# Side-chain replacements in a minibinder against a DUF2190 protein

The site on this DUF2190 domain-containing protein from Enterobacterales poses a problem of mixed chemistry. Isoleucine, leucine and proline lie among basic and acidic side chains, on strands and loops that also expose polar backbone. A binder has to cover the greasy patches without burying a charge or a hydrogen-bonding group that has no partner.

Target sequence: MNIPVLTTAHKVEAVVLPRQLVTHGTVTDEIVPAADGSKLIIGVTTIIGSAIGEAADVIRYGLAPVKYGADITAGQPLTADAEGRAVPAAAGNFYIGFAEYAGAEDDLGSVWIAPGQLAAAAAGG

Starting design, a helical minibinder of 67 residues: SKTPMEELLEQLENSPLEEVEELIKEYEQNIHNFPLGKGSRGKEYNEVETKILKIYEKKKKKAEEES

Here is the predicted structure of the unmutated complex.
């Protein structure tokens, strides 16, 4: 089930795709696709993507549909792959939230948006 | 009978651009009302949203050609 609660509009600095994870761009209020878990992921785009210079709607809170980039199990913290798809977060990653249901790569999945960051891996192992 | 998603796709095909844009906005705001059938079907949802986008782009292109 997907229930967007808070949606905000942002001018895009790069093309954003439907159902894609996004992060802050270089200009206040602007966004780019998220490409990994190295910085805060701020939300998920809607069914409509956007070209450069246009605005995109971003789901910031709620249960958001998101394209999965790997096999996902329910409850996994999710971060971005290089294409802005949701994948399991690794140690130290920022995550957008937790998978609401299981799915496979390229499925339309669901994330309960609750941004955070996983603890870093212990040094030396 | 037709599922809500099948009804939406038919409406999109048969509507002018302005109505298509409003239908897509309503879909996005009420996505939980458009189940595809039994159980979670993430691949099926992705395929249907691709169809929605193809219809929308076709309507946009037609409108641009007529203006």
């Amino acid at each position: 089930m997907n229930i967007p609660v808070l949606t905000t509009a942002h001018k895009v600095e790069a093309v954003v795709l439907p159902r894609q994870l996004v992060t802050h761009g270089t200009v206040t209020d602007e966004i780019v696709p998220a490409a990994d878990g190295s910085k805060l992921i701020i939300g998920v785009t809607t069914i409509i993507g956007s070209a450069i210079g246009e605005a995109a709607d971003v789901i910031r809170y709620g249960l958001a549909p998101v394209k999965y980039g790997a096999d996902i199990t329910a409850g996994q913290p999710l971060t971005a792959d290089a294409e802005g798809r949701a994948v399991p977060a690794a140690a130290g990653n920022f995550y957008i939230g937790f998978a609401e249901y299981a799915g496979a790569e390229d499925d339309l999945g669901s994330v309960w948006i609750a941004p955070g960051q996983l603890a870093a891996a212990a040094a030396g192992g | 009978s037709k599922t809500p998603m099948e009804e939406l796709l038919e409406q999109l095909e048969n509507s002018p651009l302005e109505e298509v844009e409003e239908l897509i906005k309503e879909y996005e705001q009420n996505i939980h009302n458009f189940p595809l059938g039994k159980g979670s079907r993430g691949k099926e949802y992705n395929e249907v949203e691709t169809k929605i986008l193809k219809i929308y782009e076709k309507k946009k292109k037609k409108a641009e050609e007529e203006s």

The structures and binding outcomes described here are computational predictions, not measurements. A script chose the replacements, all in the binder, and each candidate was built on and compared with the best design so far, called the parent.

## E28->L

In the binder's second helix, E28 formed a salt bridge with target R19, lay against target T46 and hydrogen-bonded to the backbone of target I47. With leucine there, predicted affinity fell sharply, and the starting design remained the parent.

The candidate had no reliable binding pose. Leucine can neither pair with arginine nor accept a hydrogen bond, so the loss of those polar interactions was the likely cause.

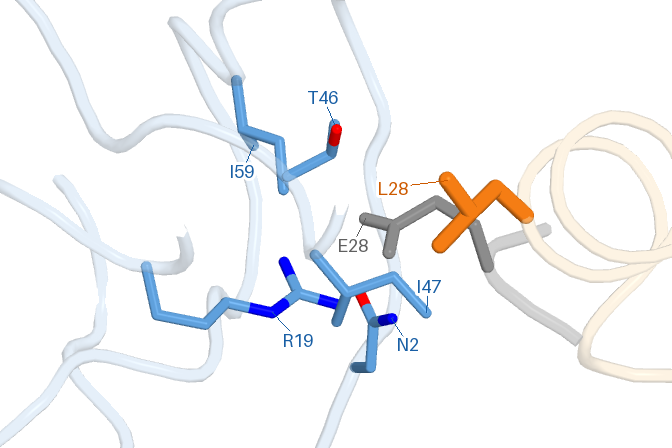
E28->L near target R19, T46 and I47, with the old side chain gray, the new one orange and target residues blue. Throughout, dashed lines are the polar contacts of just the one model drawn; the description keeps to bonds found in a majority of the models.

## E65->A

E65, near the end of the binder's third helix, had no persistent contact with the target. Alanine was predicted to be neutral and was not kept.

It made no contact either, so this charge apparently mattered little to the interface.

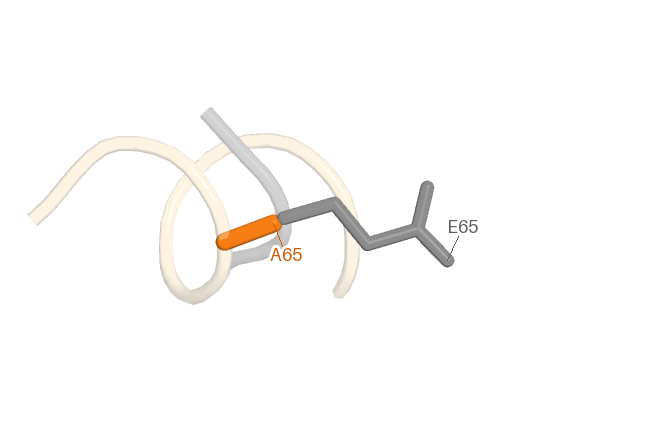
E65->A, with no target residue close enough to draw.

## K62->E

This replacement reversed the charge of K62, another third-helix residue clear of the target. Predicted affinity stayed about level, and the parent was retained.

The glutamate also found no partner, suggesting that this end of the helix was too remote for the reversal to matter.

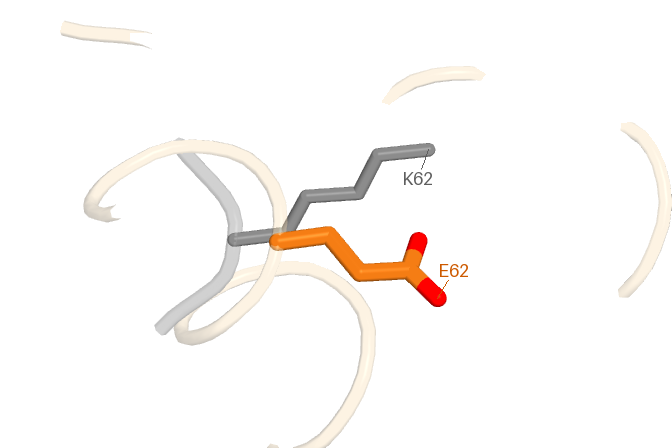
K62->E, with no target residue within drawing range.

## K43->R

Early in the third helix, K43 only grazed target D107 and L108. Arginine was predicted to improve binding, and this candidate became the parent.

R43 formed a salt bridge with target D107 and a backbone hydrogen bond to the same residue. The pose shifted, and binder I31 lost its packing against target N2. Since both side chains are positive, the gain probably came from arginine's longer reach and broad guanidinium group, which suits a carboxylate.

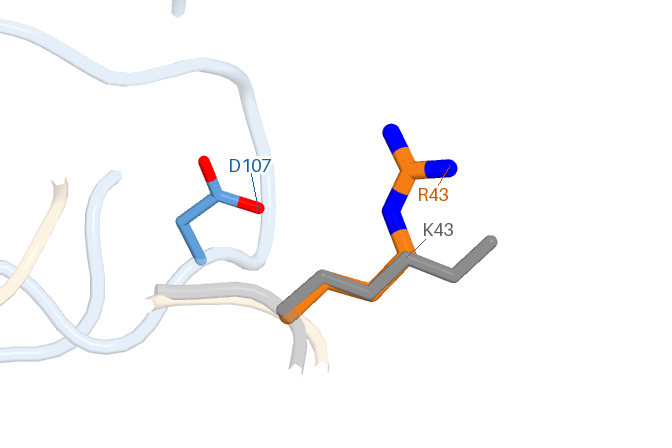
K43->R beside target D107.

## G42->S

Binder G42 made a backbone-to-backbone hydrogen bond with target L108. Serine was predicted to destabilize the complex severely and was discarded.

No dependable pose emerged. Glycine lets two backbones approach closely, and even a small side chain may have obstructed that approach.

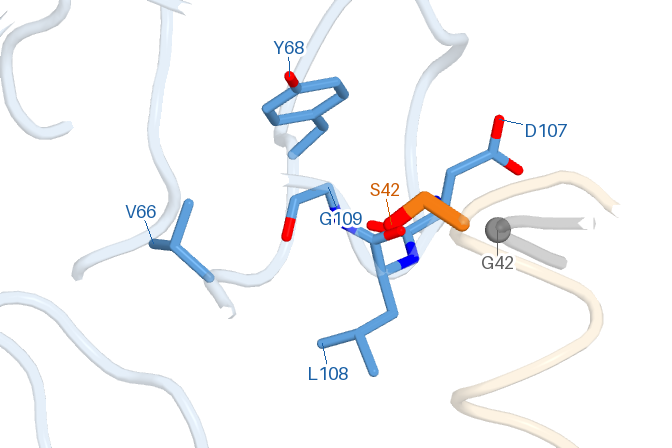
G42->S laid onto the parent's pose, near target Y68, D107, L108 and G109.

## Q29->R + L53->V

Q29 in the second helix had no steady target contact, while L53 in the third rested on target P18 and I47. Together the replacements were expected to enhance affinity, and both were carried forward.

R29 stayed clear of the target, and V53 only brushed P18 and I47. The pose shifted, bringing binder N46 against target L108. A smaller residue at 53 may have let the helix settle differently, but neither replacement was tested alone, so neither could take the credit.

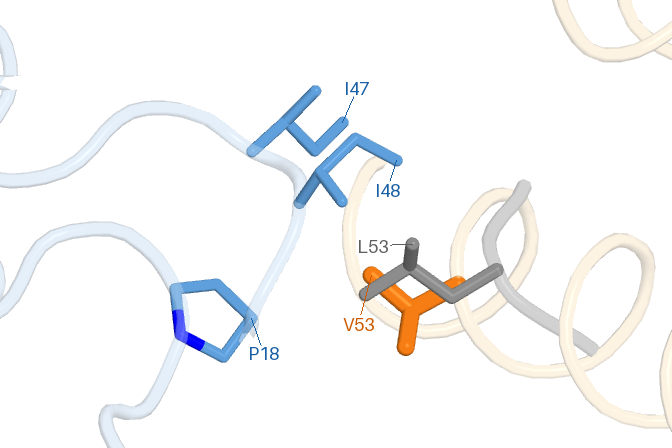
L53->V beside target P18, I47 and I48.

## G42->A + Y56->V

This candidate changed G42, the backbone partner of target L108, and Y56, which lay against target I48 farther along the third helix. Predicted affinity dropped steeply, leaving the parent in place.

A42 pressed on target D107 but lacked the backbone hydrogen bond, and V56 made no lasting contact. Binder V53 gained packing on target P18. Either loss could have been responsible, and this pair alone could not separate them.

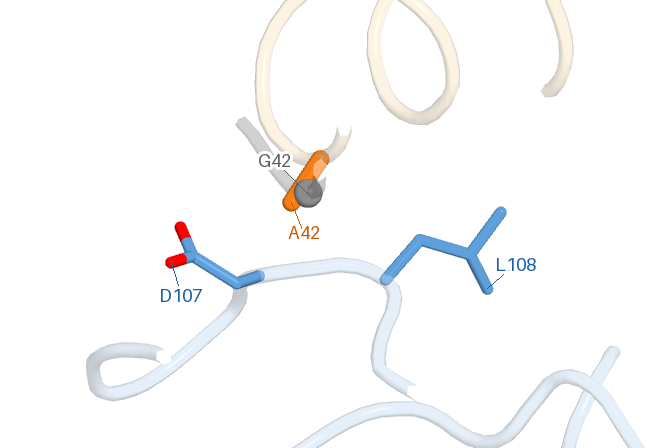
G42->A from the double replacement, beside target D107 and L108.

## G42->A

Here alanine replaced the glycine bonded to target L108, with binder Y56 left intact. This too was predicted to be strongly deleterious and was rejected.

A42 skimmed target Y101, D107 and L108 without the backbone bond. Binder Y45 lost its packing on L108, although binder L36 gained contact with Y101. One added methyl group was thus enough for a large predicted loss, probably because it held the backbones apart. The cost of Y56->V remained unknown.

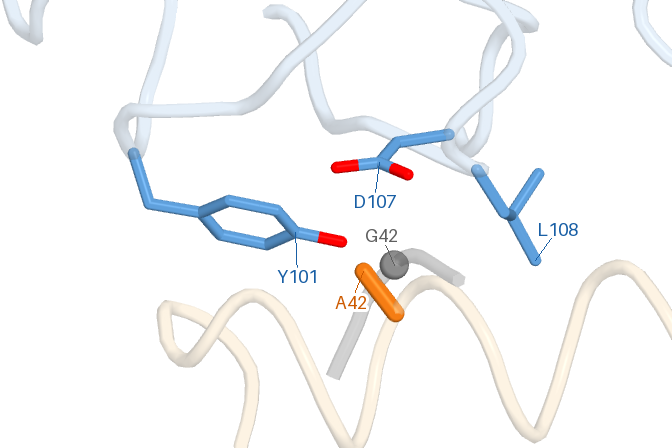
G42->A alone, near target Y101, D107 and L108.

## I31->V

In the parent, I31 of the second helix lightly touched target N2, R19 and P65. Shortening it to valine was expected to reduce affinity, so isoleucine stayed.

V31 packed against target P65, and binder L36 gained contact with target L108. These contacts did not explain the decline.

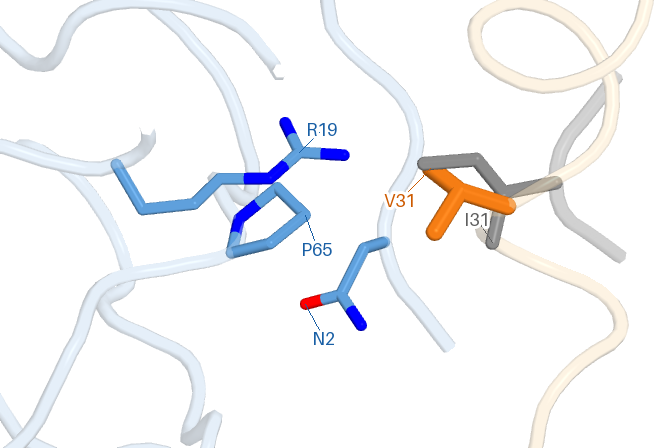
I31->V near target N2, R19 and P65.

## E49->R + K60->S

Both positions lay in the third helix. E49 paired with target R19 and lay against target I47 and L108, while K60 formed a salt bridge with target E54. The combination was predicted to impair binding greatly and was dropped.

The model gave no trustworthy pose. Arginine at 49 would put a positive charge opposite target R19, a plausible source of repulsion, but serine at 60 also removed an ion pair, so the blame could not be divided.

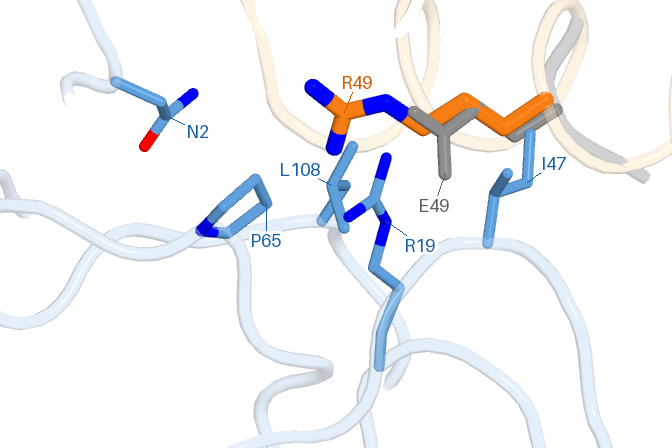
E49->R laid onto the parent's pose, near target R19, I47 and L108.

## G42->K

A long, charged side chain took the place of the glycine bonded to target L108. Predicted affinity fell far below that of the parent, which was kept.

K42 reached target Y101 and hydrogen-bonded to the backbone of target A102, but the bond to L108 was gone. The new contacts apparently could not substitute for a close backbone approach.

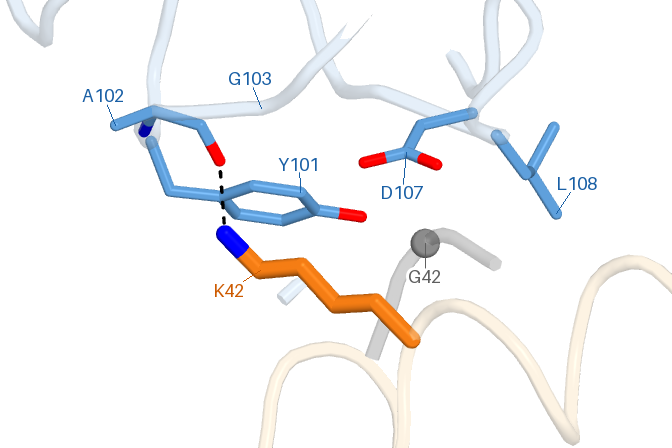
G42->K among target Y101, A102, D107 and L108.

## R43->E

Binder R43 held a salt bridge with target D107. Reversing its charge was predicted to be highly destabilizing to the complex, and arginine was retained.

No convincing pose was found. Two neighboring carboxylates would be expected to repel, which fitted the order at this position: arginine ahead of lysine, and glutamate far behind arginine.

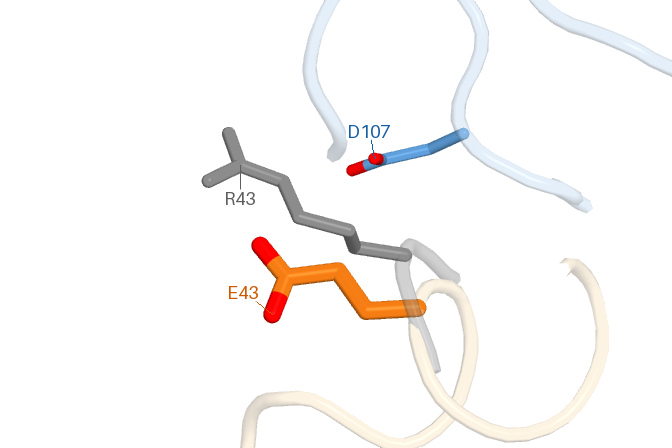
R43->E beside target D107.

## H32->R

H32, in the second helix, had no regular contact with the target. Predicted affinity rose with arginine, making this the new parent.

R32 made only a glancing contact with target M1. Its length may have helped it reach the edge of the site, but so faint a contact hardly accounted for the gain.

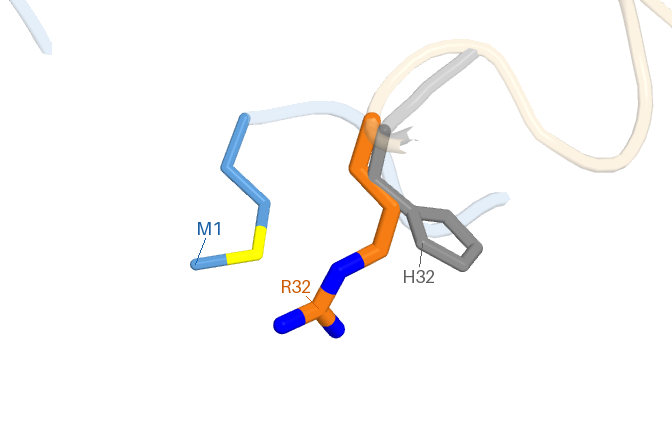
H32->R near target M1.

## G42->N + Y56->L

In this parent, G42 still bonded to the backbone of target L108, and Y56 just grazed target I48. The pair of replacements was expected to reduce affinity substantially and was not adopted.

N42 lay against target D107 and hydrogen-bonded to the L108 backbone, while L56 still grazed I48. In the shifted pose, binder I31 and R32 gained packing on target P65 and I59, respectively, but binder Y45 lost L108. Although the leucine's effect was not isolated, the result matched the other replacements at 42, suggesting that a hydrogen bond to L108 was insufficient without glycine's close fit.

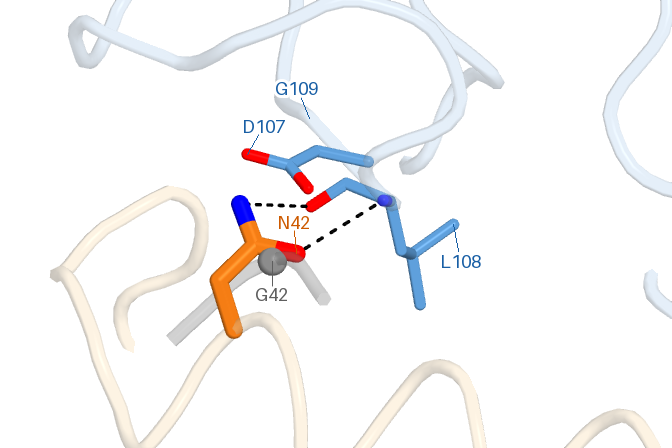
G42->N beside target D107, L108 and G109.

## F34->M + V48->L

Neither F34, in the loop after the second helix, nor V48, in the third helix, contacted the target steadily. The two replacements together were predicted to stabilize the complex, and both entered the parent.

M34 brushed target Y101, and L48 remained out of contact. Elsewhere, binder I31 packed on target P65, R32 on target I59 and L36 on target L108, while binder N46 lost its contact with L108. The benefit may have been indirect, through repacking around the binder's loop, and could not be assigned to either replacement.

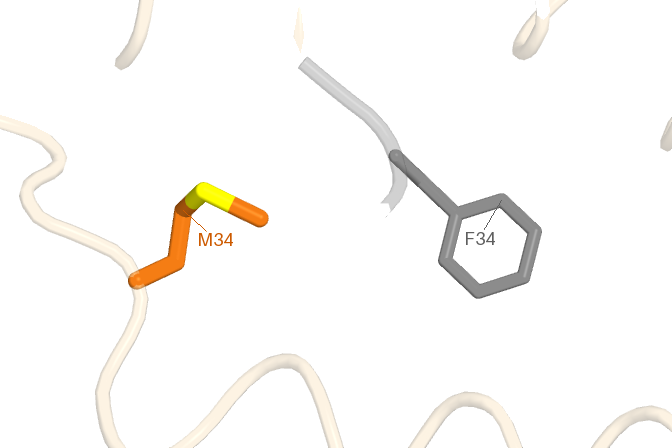
F34->M with the old binder laid onto the new pose and no target residue near enough to draw.

## Y27->L + N46->S

Y27 in the second helix lay against target I47. N46 in the third hydrogen-bonded to the backbone of target D106 and rested on target D107. Changing both was predicted to be very deleterious, so the parent stood.

L27 still touched I47, and S46 kept the D106 bond while packing on target L108 instead of D107. The pose moved, however. Binder E28 gained packing on I47 and binder I31 engaged target N2, but binder G42 lost its bond to L108, I52 left I47 and R32 left target I59. The smaller side chains may have seated the helices less well, though their separate effects were unknown.

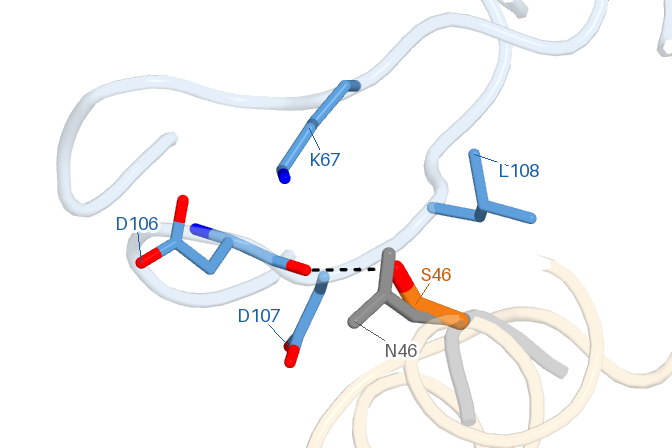
N46->S near target K67, D106, D107 and L108.

## Y27->F

This replacement removed only the hydroxyl from Y27, which sat against target I47. It was predicted to impair binding, and tyrosine was kept.

F27 still packed on I47. Binder L36 and V53 gained contacts with target Y101 and P18, respectively, while binder R32 lost target I59 and Y56 lost target I48. The hydroxyl had no identified hydrogen bond to the target, so its advantage remained unexplained.

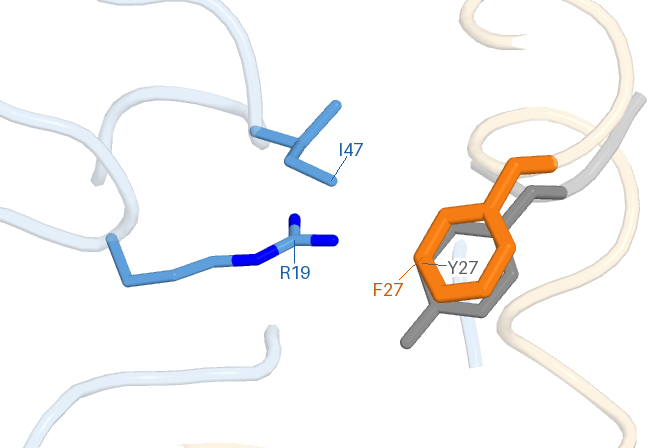
Y27->F near target R19 and I47.

## The final design and what the target favors

The best design carried Q29->R + H32->R + F34->M + K43->R + V48->L + L53->V. Its predicted affinity was far above that of the start, and its interface was modelled with confidence.

Final sequence: SKTPMEELLEQLENSPLEEVEELIKEYERNIRNMPLGKGSRGREYNELETKIVKIYEKKKKKAEEES

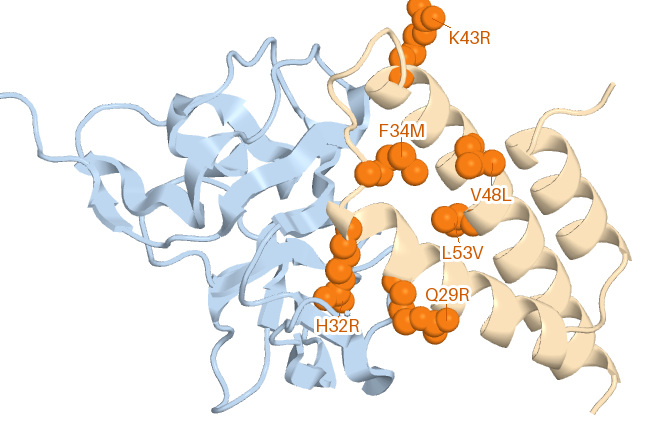
The final complex, with the target pale blue, the binder pale orange and the side chains that differ from the start as orange spheres.

The predictions favored a binder with glycine at 42, close against the backbone of target L108, and an acid at 28 facing target R19. Binder E49 shared that arginine and N46 bonded to the backbone of target D106, though both were changed only in pairs. Arginine was preferred at 43, near target D107, even though that salt bridge was not a steady contact in the final model. It was also preferred at 32, where it came to rest on target I59.

Nonpolar packing completed the modelled interface: binder Y27 and I52 on target I47, I24 and Y56 on target I48, I31 on target P65, and L36 and Y45 on target L108. Tyrosine was favored over phenylalanine at 27, and isoleucine over valine at 31, while the replacements at 62 and 65 made little difference. The predictions argued most strongly against adding a side chain at 42, exchanging the acid at 28 for a hydrophobic residue, or placing a negative charge beside target D107.